# Reading a nanobody's interface with a UPF0125 protein

The target is the bacterial UPF0125 protein bn96_0230, or possibly one domain of it. Its site combines strands and loops bearing aromatic and charged side chains.

Target sequence: MKVGVVFANRTRHAWLTVDVPEGSTVQQVVETSGIMKQFPEINLEQHKTGIFGKAVKLDAVVEEGDRVEIYRALTADPKKVPRKAAAGKDAAAPAKDTAPKA

Starting nanobody: EVQLQASGGGFVQPGGSLRLSCAASGSTSSIKAVGWFRQAPGKEREFVSAIRWIRRIRSYYADSVKGRFTISRDNSKNTVYLQMNSLRAEDTATYYCAPPEAALYLDDPDYWGQGTQVTVSS

Here is the predicted structure of the unmutated complex.
């Protein structure tokens, strides 16, 4: 099944797509995606995870079409956060088609 | 590109109800999910609810609003609604609608546009 994985820090973000077996957990999705290799600062003991904005535990089961989100840890200096524009979204496709397939 | 505009805020008594609207405009064909967020004075911005319609429709709620708020959408109007029932003073906040990945940017004030004010007071 295909699922999304996203992370943003103060300067960069990534949106990845990964194929995982049905019944995979949030933790398995994150580990299989390679996003922790791309962002070594990710620490799943400190960074909370979610699906479509709702915080979930690492053992939550993921469904096809879900997008796992890794939330950054508490930050001491929000004024160092870049004025994040829409730039740096998933390079594979801008989100231009929201209609379900009719 | 795509714009999401929250509206429908106002003044309401405790125990009352209010329905917020999130209207999508622009290139709306790729929208597959919408989230609601809120920020009370002096507090951090927080997740309220989300709806997604990828494969199947699913709704998500913060624990503090579960059972009182209901999120829904109207495909024909490109609009998502947040029905808020049994309102309490603690629900007083500016409410924002945004793509659910906005949860990655709760602490970035430059990410958030205008919202709609909800005031619950007797």
């Amino acid at each position: 099944m295909k699922v999304g994985v996203v992370f943003a820090n103060r300067t960069r973000h990534a949106w990845l797509t990964v194929d995982v077996p049905e019944g995979s957990t949030v933790q398995q999705v994150v580990e299989t995606s390679g996003i922790m290799k791309q962002f070594p600062e990710i620490n799943l003991e400190q960074h909370k995870t979610g699906i479509f904005g709702k915080a979930v535990k690492l053992d939550a089961v993921v469904e096809e079409g879900d997008r796992v989100e890794i939330y950054r840890a508490l930050t001491a200096d929000p004024k160092k956060v870049p004025r994040k524009a829409a730039a740096g979204k998933d390079a594979a496709a801008p989100a231009k088609d929201t209609a379900p397939k009719a | 590109e795509v714009q999401l505009q929250a509206s429908g805020g106002g003044f309401v008594q405790p125990g009352g109800s209010l329905r917020l609207s999130c209207a999508a405009s622009g290139s709306t064909s790729s929208i597959k999910a919408v989230g609601w967020f809120r920020q009370a004075p002096g507090k951090e911005r927080e997740f309220v609810s989300a709806i997604r319609w990828i494969r199947r429709i699913r709704s998500y709620y913060a624990d503090s609003v579960k059972g009182r708020f209901t999120i829904s959408r109207d495909n024909s109007k490109n609009t998502v609604y947040l029905q808020m029932n049994s309102l309490r003073a603690e629900d007083t906040a500016t409410y924002y609608c945004a793509p659910p990945e906005a949860a990655l940017y709760l602490d970035d004030p430059d990410y958030w546009g205008q919202g709609t004010q909800v005031t619950v007071s007797s």

Each chain is numbered sequentially, without antibody numbering conventions. All structures and binding outcomes here are computed, with no experiment behind them. Each mutant is built on and compared with the current lead, initially the starting nanobody. Mutations always belong to the binder.

## 1. p.Ser30Asn/p.Pro100Ala

May I ask whether p.Ser30Asn/p.Pro100Ala is bad news for predicted binding? No, neither good nor bad. CDR1 position 30 makes no lasting contact either way. In CDR3, alanine rests against target Phe52 as proline does, although the pose shifts.

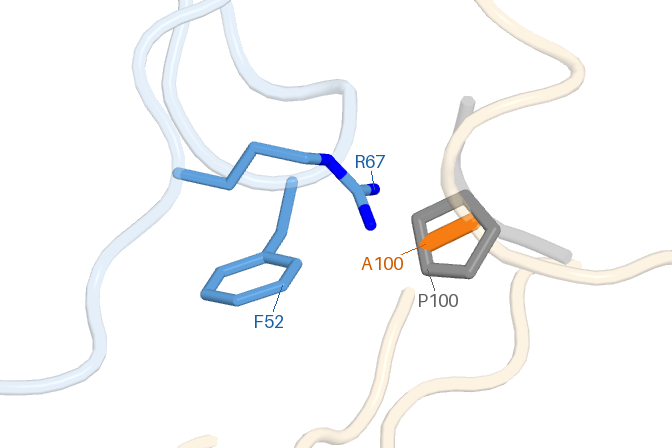
Position 100 (p.Pro100Ala) with target Phe52 and Arg67, the old binder overlaid on the new pose; old side chains are gray, new ones orange and target residues blue. Here and below, any dashes link polar atoms that lie close in one sampled model; the text goes by what most predictions agree on, which may be fewer bonds.

## 2. p.Ala103Met/p.Leu104Arg

Could you tell me whether p.Ala103Met/p.Leu104Arg makes a weaker binder? Yes, far weaker by prediction, with no reliable pose. Both original CDR3 residues touch target Tyr71, and Leu104 also meets target Val6. A charge may suit that hydrophobic patch poorly.

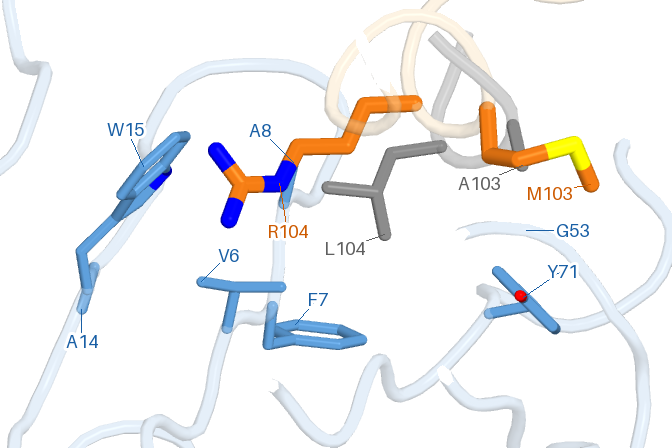
p.Ala103Met/p.Leu104Arg overlaid on the earlier pose, with target Val6, Trp15 and Tyr71.

## 3. p.Ile31Val/p.Ala50Lys

Is p.Ile31Val/p.Ala50Lys worse at binding than the current lead? Yes, it is predicted to be much worse, and its placement is uncertain. CDR1 Ile31 has no regular partner, while CDR2 Ala50 grazes target Phe52. A long, charged lysine may not fit there.

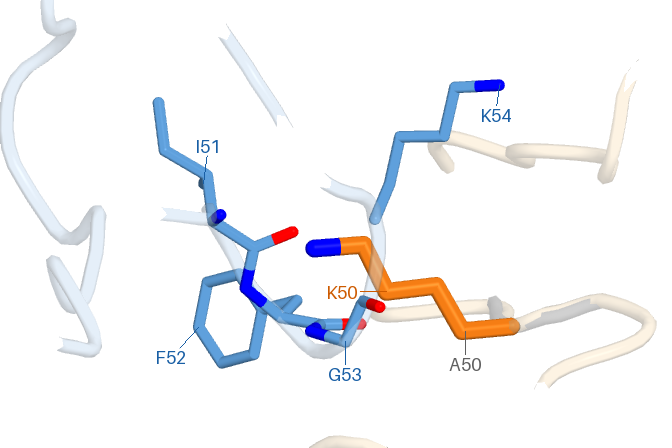
p.Ala50Lys overlaid on the earlier pose, with target Phe52, Gly53 and Lys54.

## 4. p.Arg56Lys/p.Tyr105Gly

True or false: p.Arg56Lys/p.Tyr105Gly costs some binding? False; predicted binding is retained. CDR2 position 56 loses its salt bridge to target Glu63, and CDR3 position 105 leaves target Ala8. In the shifted pose, new hydrogen bonds from binder Arg52 and Tyr60 may compensate.

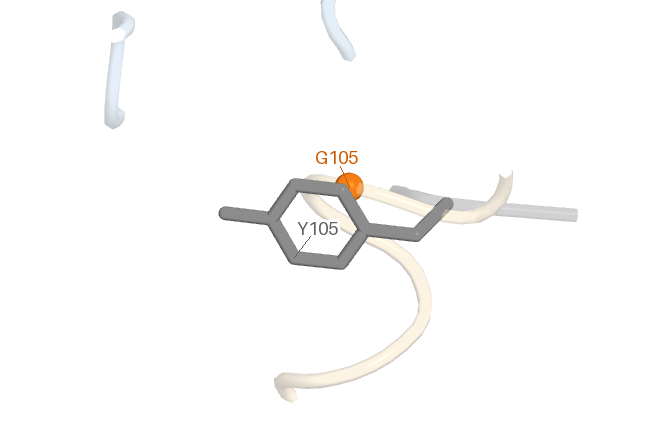
p.Tyr105Gly, the old binder overlaid on the new pose, with no target residue close enough to draw.

## 5. p.Ile54Tyr/p.Leu104Ile

In your view, does p.Ile54Tyr/p.Leu104Ile help the binder stick? No, modelled binding worsens. CDR2 position 54 keeps target Gly65 but loses Phe52. Position 104 keeps target Tyr71 but trades Val6 for Ala8 and Glu69. Shape may matter as well as hydrophobicity.

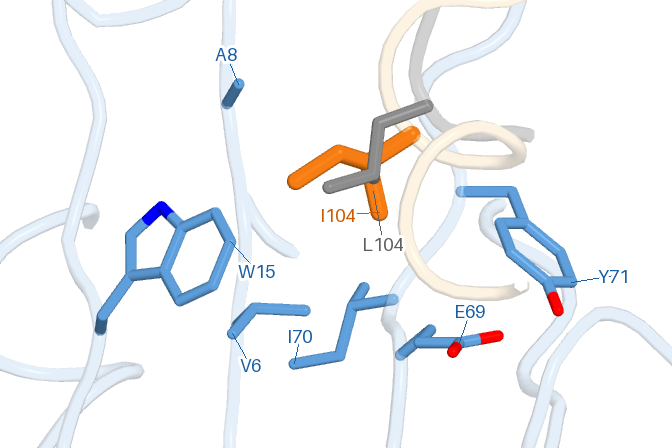
p.Leu104Ile with target Val6, Ala8, Glu69 and Tyr71.

## 6. p.Ala33Ser/p.Tyr111Leu

Is p.Ala33Ser/p.Tyr111Leu bad news for binding? No, the prediction is good news, and this becomes the current lead. CDR1 position 33 stays against target Phe52, while CDR3 position 111 leaves target Lys84.

As the pose shifts, binder Arg52 exchanges its salt bridge with target Glu63 for a hydrogen bond to the Glu64 backbone, and binder Tyr60 hydrogen-bonds to target Asp66. Mutant 4 gains the same bonds without improving, so they are an incomplete explanation.

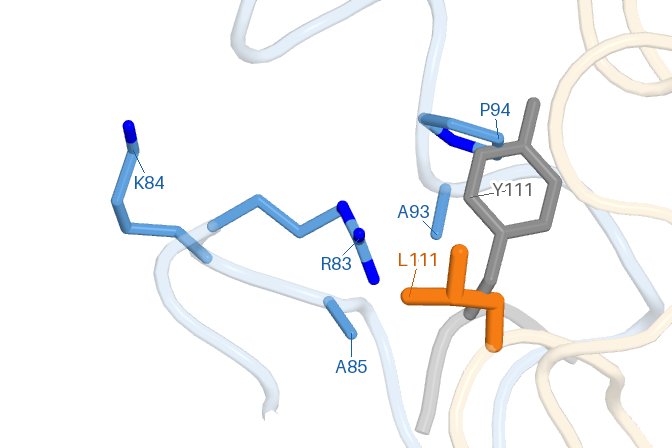
p.Tyr111Leu with target Arg83, Lys84 and Ala93.

## 7. p.Glu101Trp/p.Leu111Ser

I wonder, does p.Glu101Trp/p.Leu111Ser weaken binding? Not in the prediction; it is equivalent. CDR3 position 101 gives up its salt bridge to target Arg67 but still lies against target Trp15, suggesting the charge is dispensable. Position 111 remains without a stable partner.

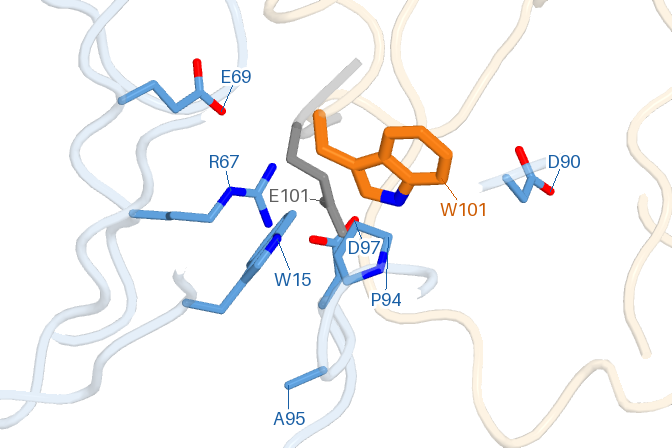
p.Glu101Trp with target Trp15, Arg67 and Glu69.

## 8. p.Arg52Lys/p.Asp107Gln

Does p.Arg52Lys/p.Asp107Gln bind worse than the current lead? Yes, it is computed to be worse. In CDR2, lysine keeps target Phe52 and the Asp66 salt bridge but loses Gly65 and the Glu64 backbone bond, perhaps lacking arginine's broad hydrogen-bonding tip. CDR3 position 107 loses its salt bridge to target Arg72, which binder Asp108 takes over.

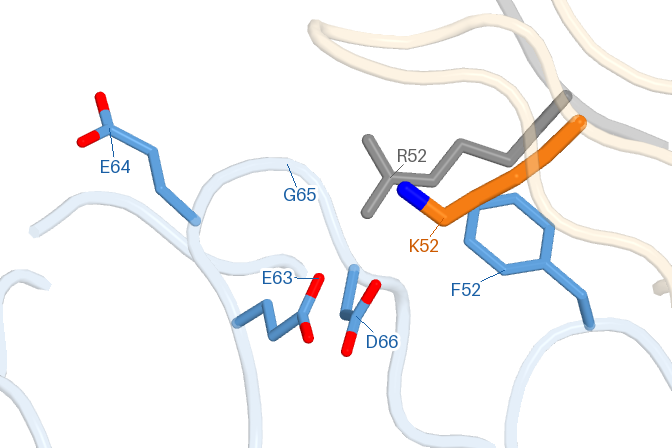
p.Arg52Lys with target Phe52, Glu64, Gly65 and Asp66.

## 9. p.Ile54Thr/p.Leu104Gly

True or false: p.Ile54Thr/p.Leu104Gly sacrifices binding? True; the predicted loss is large, and no dependable pose emerges. Ile54 covers target Phe52, and Leu104 covers target Val6 and Tyr71. Shrinking both probably removes too much hydrophobic contact.

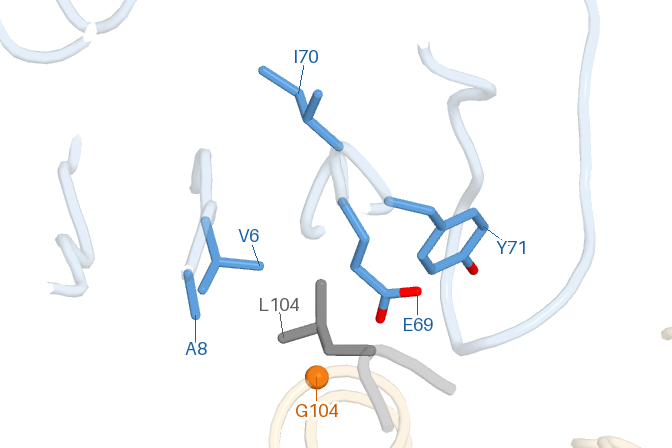
p.Leu104Gly with target Val6, Ala8 and Tyr71.

## 10. p.Arg52Asn/p.Ala103Phe

Would you say p.Arg52Asn/p.Ala103Phe improves the grip? No, predicted binding is far worse. Short, neutral Asn52 keeps only target Phe52, losing the polar links to Glu64 and Asp66. Phe103 keeps target Gly53 but exchanges Tyr71 for Phe52 and Glu69. Binder Glu101 also loses its salt bridge, so several causes are possible.

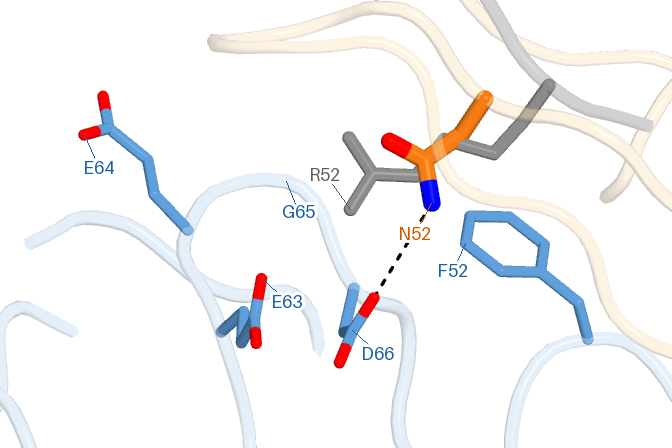
p.Arg52Asn with target Phe52, Glu64 and Asp66.

## 11. p.Ser30Arg/p.Arg52Tyr

May I ask if p.Ser30Arg/p.Arg52Tyr is bad news? Yes, very bad for predicted binding, with no trustworthy pose. Ser30 has no steady contact to lose. Tyrosine cannot reproduce Arg52's salt bridge with target Asp66, making it the likelier cause.

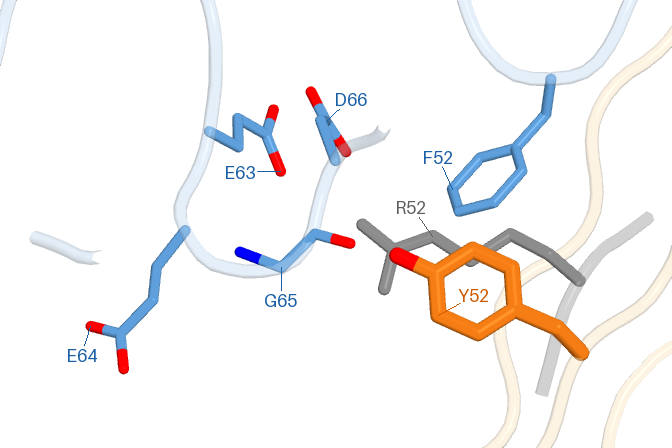
p.Arg52Tyr with target Phe52, Glu64 and Asp66.

## 12. p.Arg55Lys/p.Leu104Met

Might p.Arg55Lys/p.Leu104Met make a weaker binder? Not weaker, just equivalent in the model. CDR2 Lys55 still touches target Glu64, without arginine's salt bridge. Flexible, hydrophobic methionine keeps both of leucine's partners, target Val6 and Tyr71, which may explain the tolerance.

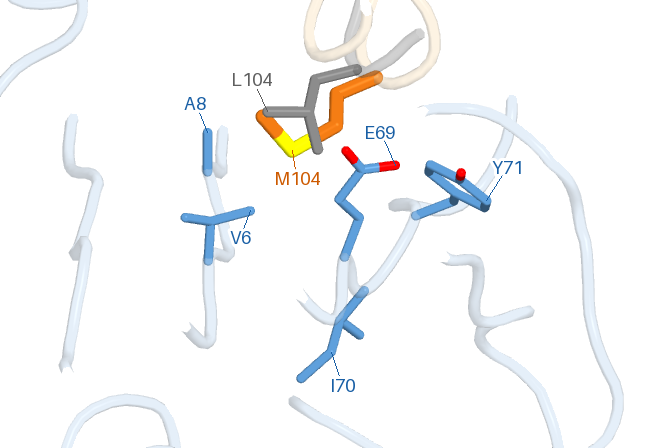
p.Leu104Met with target Val6, Ala8 and Tyr71.

## 13. p.Pro99Ile/p.Asp108Ser

Is p.Pro99Ile/p.Asp108Ser a poorer binder than the current lead? Yes, much poorer by prediction. Neither CDR3 position holds the target steadily before or after, so direct contacts do not explain it. The loop may change shape; the pose moves, and binder Arg52 loses its bond to the target Glu64 backbone.

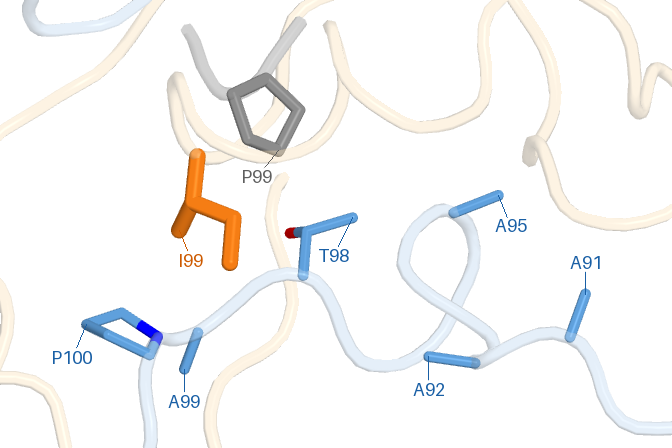
p.Pro99Ile with target Ala95, Thr98 and Pro100.

## 14. p.Asp107Glu/p.Asp110His

True or false: p.Asp107Glu/p.Asp110His gives up some binding? False; computed binding holds. Glutamate preserves the charge and the salt bridge to target Arg72, and also reaches target Leu74. CDR3 position 110 loses only a glancing contact with target Lys79.

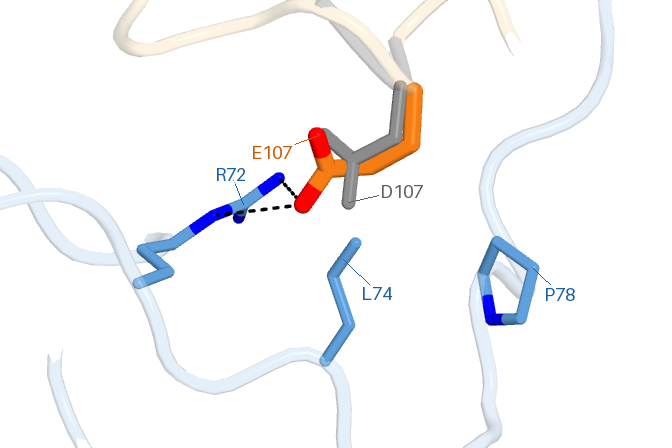
p.Asp107Glu with target Arg72, Leu74 and Pro78.

## 15. p.Glu101Leu/p.Ala103Arg

Does p.Glu101Leu/p.Ala103Arg make the binder stick better? Yes, predicted binding improves, and this becomes the current lead. Leu101 drops the salt bridge but lies against target Trp15, Arg67 and now Ala93. Arg103 keeps alanine's partners, target Gly53 and Tyr71. Binder Asp63 loses its salt bridge to target Lys54. Better nonpolar packing may outweigh the lost charge pairs, though neither mutation is tested alone.

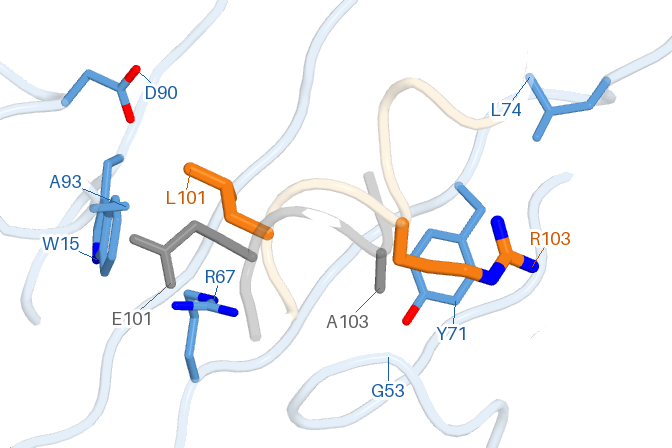
p.Glu101Leu/p.Ala103Arg with target Trp15, Gly53, Arg67, Tyr71 and Ala93.

## 16. p.Ser33Ala/p.Asp108Asn

Would p.Ser33Ala/p.Asp108Asn be bad news for binding? Yes, the prediction worsens. Position 33 touches target Phe52 either way, while position 108 moves from brushing target Lys80 to brushing Pro82 and Arg83. These contacts explain little; losing the hydroxyl or the charge could matter.

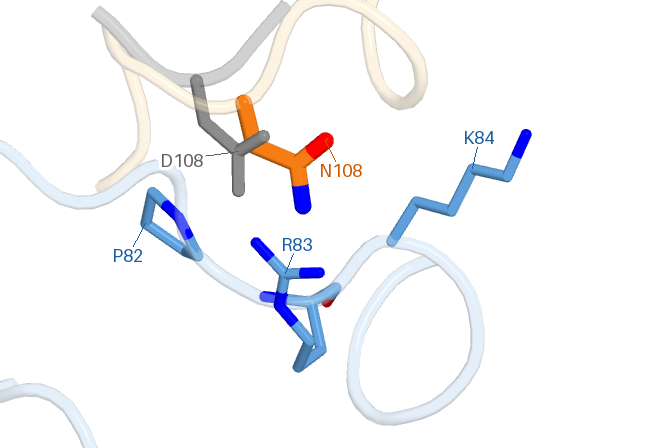
p.Asp108Asn, the old binder overlaid on the new pose, with target Pro82, Arg83 and Lys84.

## What does this target want from a binder?

The best design is mutant 15, carrying p.Ala33Ser/p.Glu101Leu/p.Ala103Arg/p.Tyr111Leu. Its predicted binding is far better than the starting nanobody's, with moderate confidence in the interface.

Final sequence: EVQLQASGGGFVQPGGSLRLSCAASGSTSSIKSVGWFRQAPGKEREFVSAIRWIRRIRSYYADSVKGRFTISRDNSKNTVYLQMNSLRAEDTATYYCAPPLARLYLDDPDLWGQGTQVTVSS

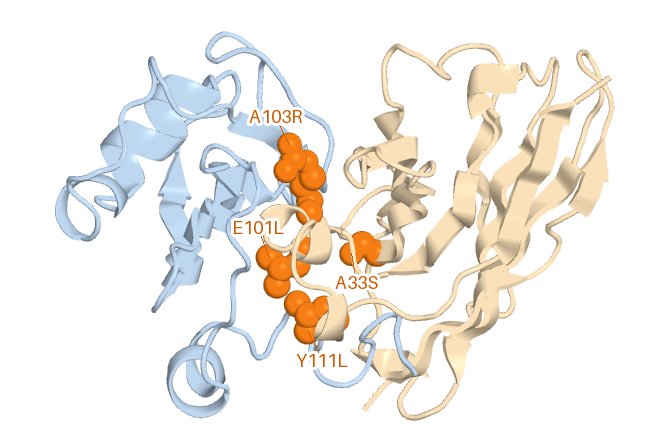
The final complex, target pale blue and binder pale orange, with side chains changed from the start as orange spheres.

The predictions favor surrounding target Phe52 with binder Ser33, Arg52, Ile54, Tyr60 and Pro100. Arg52 also ties into the target's acidic Glu64–Asp66 loop, and every mutant replacing it fares worse. In CDR3, they favor leucine or methionine at 104 against target Val6 and Tyr71, and Leu101 paired with Arg103 against target Trp15 and Tyr71. Binder positions 55, 56, 105 and 111 appear more forgiving.

Because mutations come in pairs, the cautions are inferences. The predictions argue against lysine at binder position 50, replacing Ile54, placing arginine, glycine or isoleucine at 104, and disturbing Pro99 or Asp108.